How does a binder grip a surface where greasy side chains sit right beside charged ones? That is the problem posed by a mostly helical site on a DUF86 domain-containing protein from Selenomonadaceae. Its methionines, leucines and phenylalanine benefit from being covered, while its acidic and basic groups need partners to replace any water they lose.

The binder is a nanobody, and each mutant is made from the best design so far, the baseline. All structures and binding changes here are computer predictions, not lab measurements.

Target: MNDRDRQIAKHILRHCAELMNTVERFRTSKEIFKHDHVFYNACCMSLFQIGELSKRISEEFKSIHADLPWSEMRGMRNLFAHEYESVDKELLWETIISDIPALYRQLHKIYSL

Starting nanobody: QVQLVESGGALVQPGGSLRLSCAASGRTISTYTMRWYRQAPGKEREWVAYIEDSGDYTLYEDSVKGRFTISRDDARNTVYLQMNSLKPEDTAVYYCAAERPLVITGRRYWGQGTQVTVSS

Modelled complex:
């Protein structure tokens, strides 16, 4: 892993961890997530940053780790940039609760090698 | 594109066990995250269990932890839910769902459901 990709991966991991910490701060409550704009917007910003950072990872790194959801991360960034008002909050919550911890775990393994 | 069919639902006594199956067709599920949901009469559908596409990470709703186990067999294109120590409050229609990781604009595919009834 080159130094640039390593630094970007570190930042993606940080945003995943911050997002998981935000969820715990709000008692892992889907109802608060749906109705509290501070909680909701904090989560959306973290997701947007993960997607932005994924665009900066080298194509070589992405091809080596093709099992990671790179295209979905890019799609997530584009959703928040262009279609913010139409986001399905139920799917977003499930993404945050399930897929973000999974992404953190997978990328942390790679980062730690 | 992905069709999901649940099976294995039955009437069981409290404390019993049951294994649900979710057979997929149309596409392989090897790159899909899989979830189980349940819906009791008069209640909203609730999430029960999650398994990532690799199978290395699982997550459970608190009320089923230690009693339910989600697993996948990608060679058979099938996901399972092993349910032990069943309680009357586990009575519901159980649904499986498939989607790509991090897909918040994508399509979720649902099965038709299978009825689980826990009663004496």
């Amino acid at each position: 892993m080159n130094d640039r990709d390593r630094q970007i991966a570190k930042h993606i991991l940080r945003h995943c961890a911050e997002l998981m910490n935000t969820v715990e701060r709000f008692r892992t409550s889907k109802e608060i997530f749906k109705h509290d704009h501070v909680f909701y917007n904090a989560c959306c910003m973290s997701l947007f940053q993960i997607g932005e950072l994924s665009k900066r990872i080298s194509e070589e790194f992405k091809s080596i780790h093709a099992d990671l959801p790179w295209s979905e991360m890019r799609g997530m960034r584009n959703l928040f940039a262009h279609e913010y008002e139409s986001v399905d909050k139920e799917l977003l919550w499930e993404t945050i609760i399930s897929d973000i911890p999974a992404l953190y775990r997978q990328l942390h393994k790679i980062y730690s090698l | 594109q992905v069709q999901l069919v649940e099976s294995g639902g039955a009437l069981v006594q409290p404390g019993g066990s049951l294994r649900l199956s979710c057979a997929a067709s149309g596409r392989t599920i090897s790159t899909y995250t899989m979830r189980w949901y349940r819906q009791a009469p008069g209640k909203e559908r609730e999430w029960v269990a999650y398994i990532e596409d690799s199978g290395d990470y699982t997550l459970y709703e608190d009320s089923v932890k230690g009693r339910f186990t989600i697993s996948r067999d990608d060679a058979r294109n099938t996901v399972y839910l092993q349910m032990n120590s069943l309680k009357p409050e586990d009575t519901a229609v159980y649904y499986c769902a498939a989607e790509r990781p991090l897909v918040i604009t994508g399509r979720r595919y649902w099965g038709q459901g299978t009825q689980v009834t826990v009663s004496s």

Residues are numbered sequentially along each chain, not by an antibody scheme.

## Y50R

The binder's Y50, in CDR2, rests against target S98 and hydrogen bonds to target D99. As a result of Y50R, much of the predicted affinity is lost. The model cannot place the mutant reliably. Arginine looks like a natural partner for aspartate, but its flexible chain may be a poor substitute for the ring.

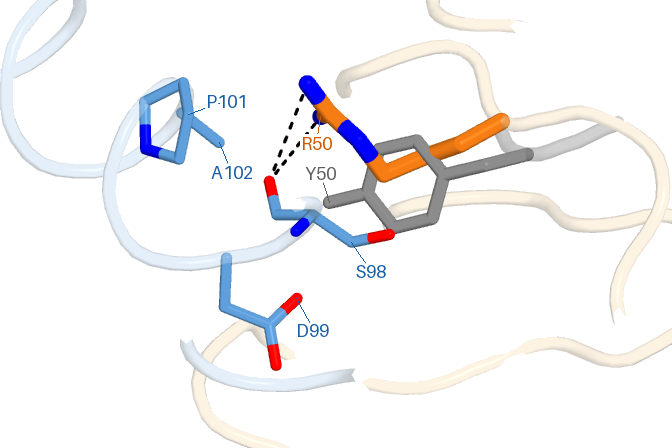
Y50R near target S98, D99, P101 and A102, with the old side chain gray, the new one orange and target residues blue. Only one of the repeated predictions is pictured each time, with dashes for its possible hydrogen bonds; the text counts only contacts that most of the models share.

## Y50L

Leucine now replaces the same tyrosine beside target S98 and D99. Per the model, Y50L probably impairs recognition severely. Again no dependable binding arrangement emerges, which suggests that the position needs tyrosine's combination of ring and hydroxyl.

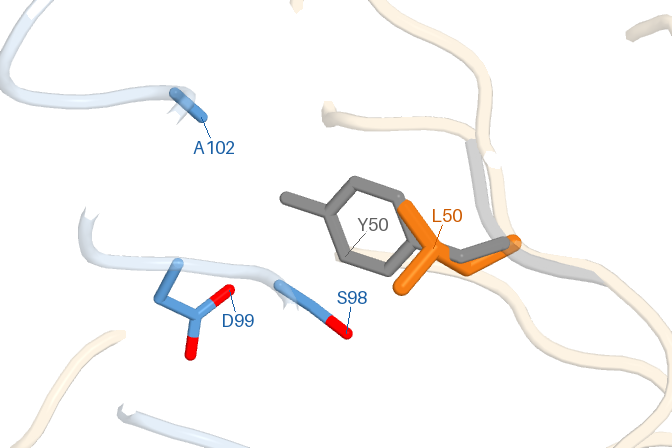
Y50L laid onto the earlier design's pose, with target S98, D99 and A102.

## V103A

In CDR3, V103 only grazes target E72, T95 and D99. Set against the baseline, V103A is predicted to bind better, and it becomes the new baseline.

The alanine makes little contact itself, but binder Y50 now packs against target D99, and binder L102 against target I100. Trimming the side chain may let its neighbors settle closer.

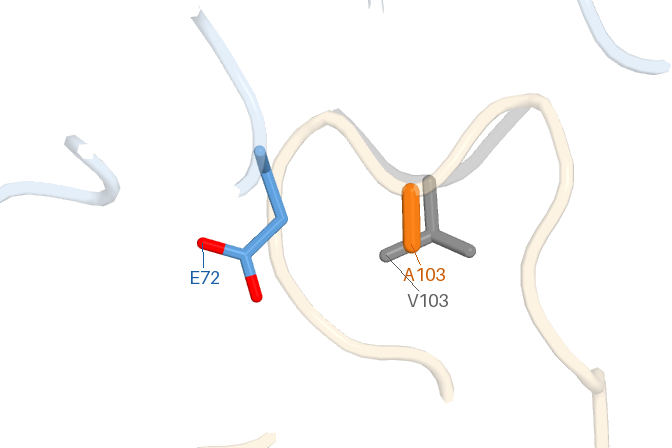
V103A beside target E72.

## R100K/T105V

Both positions lie in CDR3, where R100 forms a salt bridge with target E72 and T105 leans on target L79. R100K/T105V probably impairs binding in the model, so the baseline stays.

Both new residues touch the same partners, but the salt bridge is gone. Lysine may meet the carboxylate less well than arginine's broad guanidinium group, though the two mutations cannot be separated here.

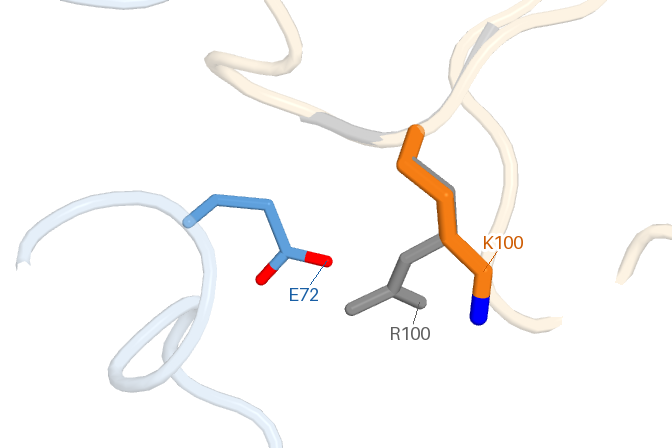
R100K beside target E72.

## T33V/T105G

T33, in CDR1, brushes target D99, while T105 still lies against target L79. With T33V/T105G, predicted affinity is gained, and both mutations join the baseline.

V33 remains peripheral, and G105 has no consistent target contact. The contacts do not explain the gain, and neither mutation can claim it alone.

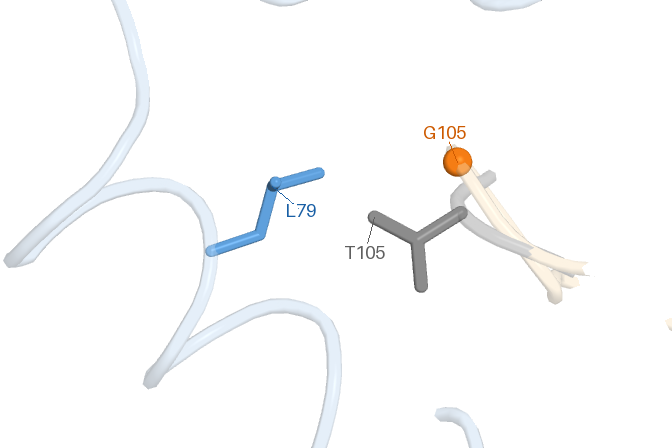
T105G beside target L79.

## I104P

I104, in CDR3, sits in a largely hydrophobic patch formed by target M76, L79, F80, L92 and T95. The model indicates that I104P probably impairs recognition, and it is set aside.

Proline loses target L79 and F80, plausibly because its compact ring lacks the reach. Binder L102 picks up target L103, but binder E99 comes near the like charge of target D99.

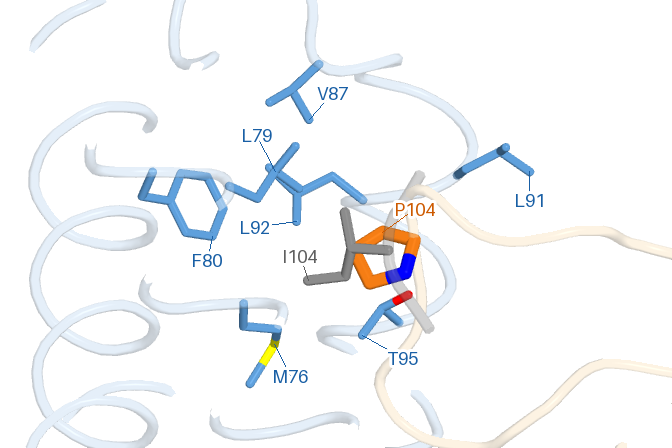
I104P among target M76, L79, F80, L92 and T95.

## I104Y

Next, tyrosine replaces the isoleucine in that hydrophobic patch. Compared with the baseline, the I104Y variant is predicted to bind far worse.

Y104 reaches target V87, D88 and L91 and hydrogen bonds to the D88 backbone, but gives up F80 and T95. Binder L102 also loses target M76. The ring may be too bulky to seat the loop well, despite new polar contacts from CDR2.

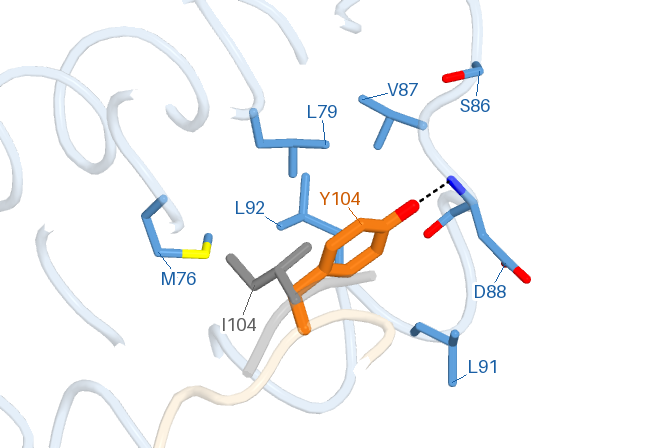
I104Y among target M76, L79, V87, D88, L91 and L92.

## Y50R in a new background

The baseline now carries T33V/V103A/T105G, and its Y50 still touches target S98 and hydrogen bonds to D99. Y50R is expected to impair binding sharply. As before, the mutant cannot be placed with confidence, so the changes elsewhere do not seem to make tyrosine dispensable.

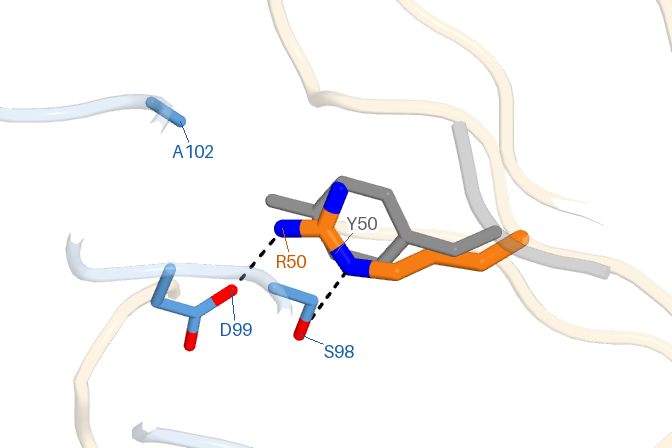
Y50R near target S98, D99 and A102.

## I104L

Leucine, an isomer of isoleucine, takes the place of I104 against target M76, L79, F80, L92 and T95. With I104L, predicted affinity is essentially neither gained nor lost, and the baseline keeps isoleucine.

Leucine touches the same residues, including the F80 that proline and tyrosine miss. An aliphatic chain of this size seems to matter more than where it branches.

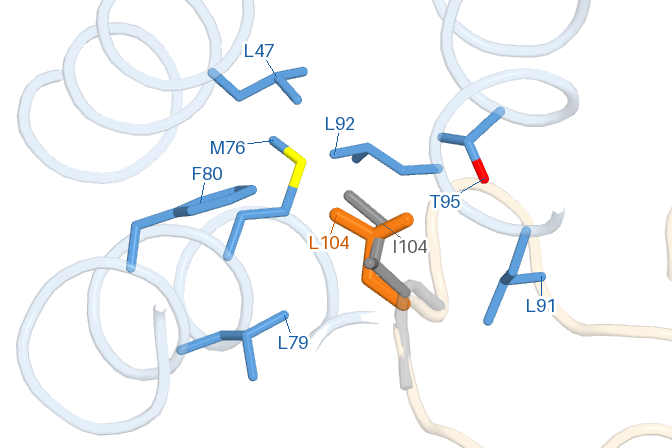
I104L among target M76, L79, F80, L92 and T95.

## R108N

R108, late in CDR3, forms a salt bridge with target E94. Per the model, R108N probably weakens recognition a great deal. N108 only skims target L91. Being short and neutral, asparagine likely cannot replace either the reach or the charge of arginine.

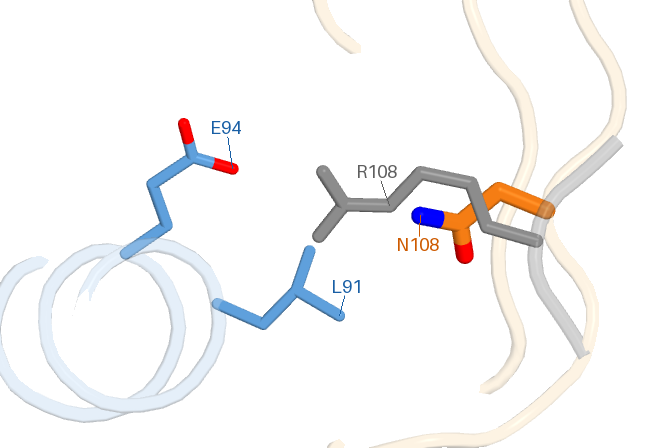
R108N near target L91 and E94.

## Y50S/I104V

This mutant shrinks both Y50, the partner of target S98 and D99, and I104 in the hydrophobic patch. Its computed binding is judged far worse than the baseline's.

Serine loses the hydrogen bond and hardly reaches target S98, valine loses target F80, and binder E99 approaches the like charge of target E94. Either mutation, or both, could be responsible.

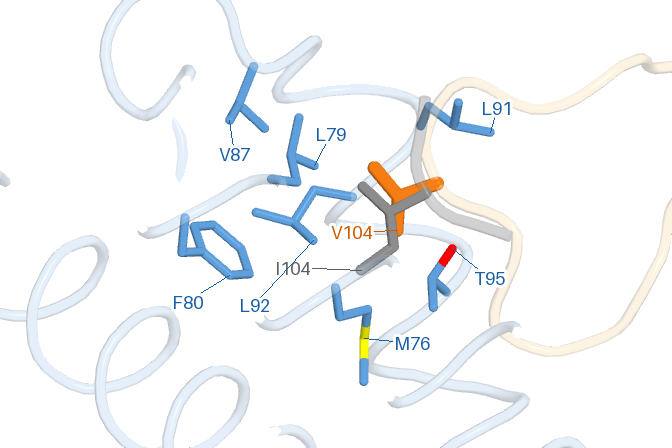
I104V, from Y50S/I104V, among target M76, L79, F80, L92 and T95.

## Y57D/I104V

Y57, in CDR2, lies across target P101, A102 and R105, while I104 occupies the hydrophobic patch. Y57D/I104V is predicted to impair binding heavily.

D57 makes only glancing contact and no salt bridge with target R105, and V104 misses target M76 and F80. Lost packing is a likely cause, but each mutation's share is unknown.

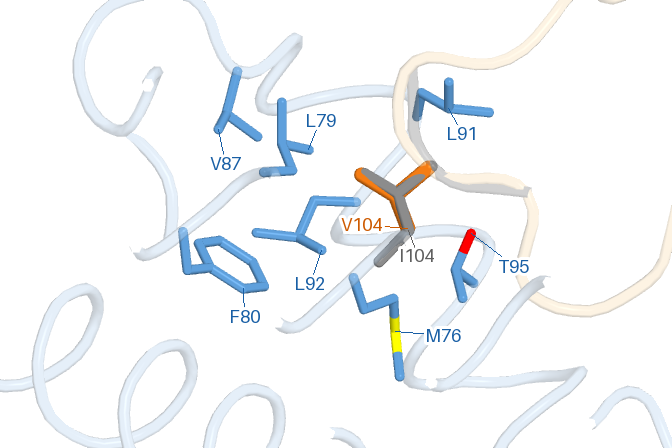
I104V, from Y57D/I104V, among target M76, L79, F80, L92 and T95.

## E52H

E52, in CDR2, makes a salt bridge with target R105. As a result of E52H, modelled affinity is gained, and the mutant becomes the baseline.

Histidine packs against target A102 and Q106 and hydrogen bonds to Q106, while binder D56 gains a salt bridge with target K109. A ring that offers both packing and a polar contact apparently more than repays the lost ion pair.

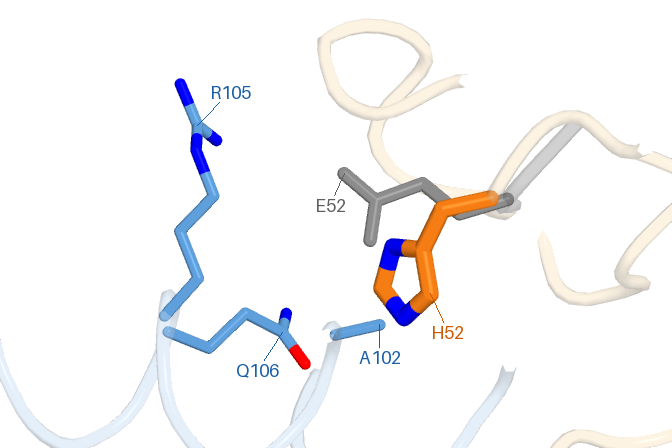
E52H near target A102, R105 and Q106.

## R35N/I104L

R35, in CDR1, hydrogen bonds to target S98 and pairs with target D99, and I104 holds its usual patch. In the model, R35N/I104L probably impairs recognition, so it is dropped.

N35 makes no lasting contact, L104 trades target L79 for L91, and binder H52 loses its hydrogen bond to target Q106. Since I104L alone is about neutral in the previous baseline, R35N is the likelier cause.

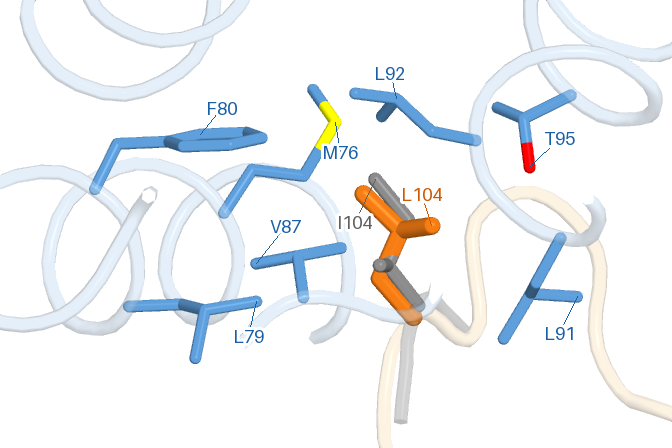
I104L among target M76, L79, F80, L91, L92 and T95.

## P101G

The binder's P101, in CDR3, sits against target P69. Weighed against the baseline, P101G has far worse predicted binding.

Glycine scarcely contacts the target. Binder Y50 and the backbone of binder L102 both lose their hydrogen bonds to target D99, and L102 leaves target I100. Proline's rigidity probably holds the loop in shape for its neighbors.

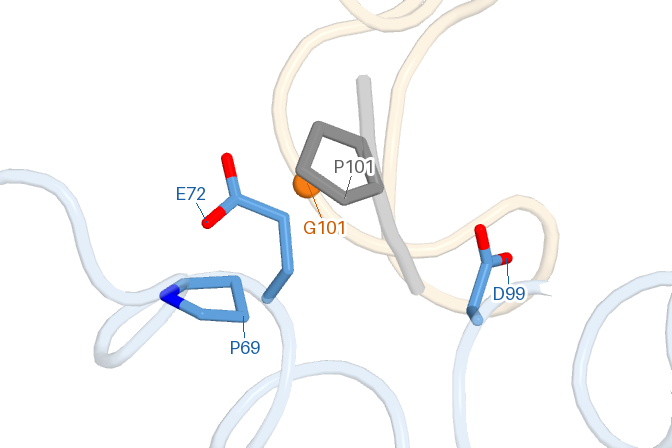
P101G near target P69, E72 and D99.

## H52E/L102G

H52 contacts target A102 and Q106. L102, in CDR3, nestles among target P69, M76, D99 and I100, with a backbone hydrogen bond to D99. H52E/L102G is expected to impair binding greatly, and the baseline stands.

The model finds no trustworthy arrangement for the complex. An earlier baseline docks with glutamate at position 52, so this points to the missing leucine side chain, although undoing E52H presumably costs something too.

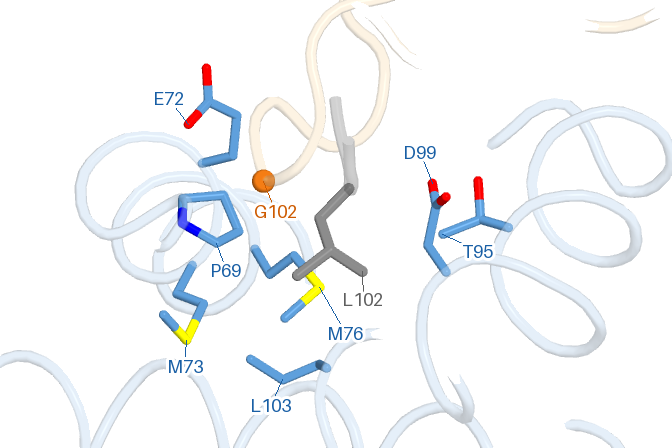
L102G laid onto the earlier design's pose, with target P69, E72, M76 and D99.

## What the predictions favor

The best design overall is T33V/E52H/V103A/T105G. It is predicted to bind far better than the starting nanobody, and its interface is modelled with confidence.

Final nanobody: QVQLVESGGALVQPGGSLRLSCAASGRTISTYVMRWYRQAPGKEREWVAYIHDSGDYTLYEDSVKGRFTISRDDARNTVYLQMNSLKPEDTAVYYCAAERPLAIGGRRYWGQGTQVTVSS

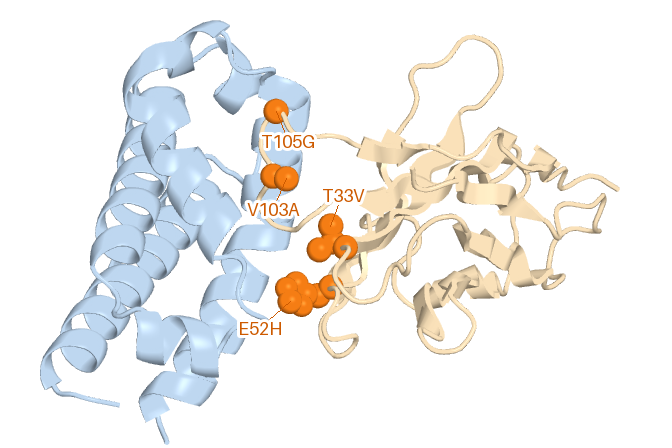
The final complex, with the target pale blue, the binder pale orange and side chains that differ from the start as orange spheres.

On the greasy part of the site, the predictions favor a CDR3 with rigid P101, hydrophobic L102 and an isoleucine or leucine at 104 that reaches target F80. Small residues fit alongside them: alanine helps at 103, and glycine is at least tolerated at 105.

On the acidic part, they favor long cations and hydrogen bond donors. Binder R35 and Y50 meet target D99, R108 and framework Y37 meet target E94, and R100 meets target E72. Further along, the rings of binder H52 and Y57 cover the area around target A102, while binder D56 pairs with target R105 and K109.

The changes to avoid, by these predictions, are replacing the binder's Y50, shortening its interface arginines, putting glycine at 101 or 102, and placing proline or tyrosine at 104. A nearby opposite charge is not reason enough to give up a well-packed ring.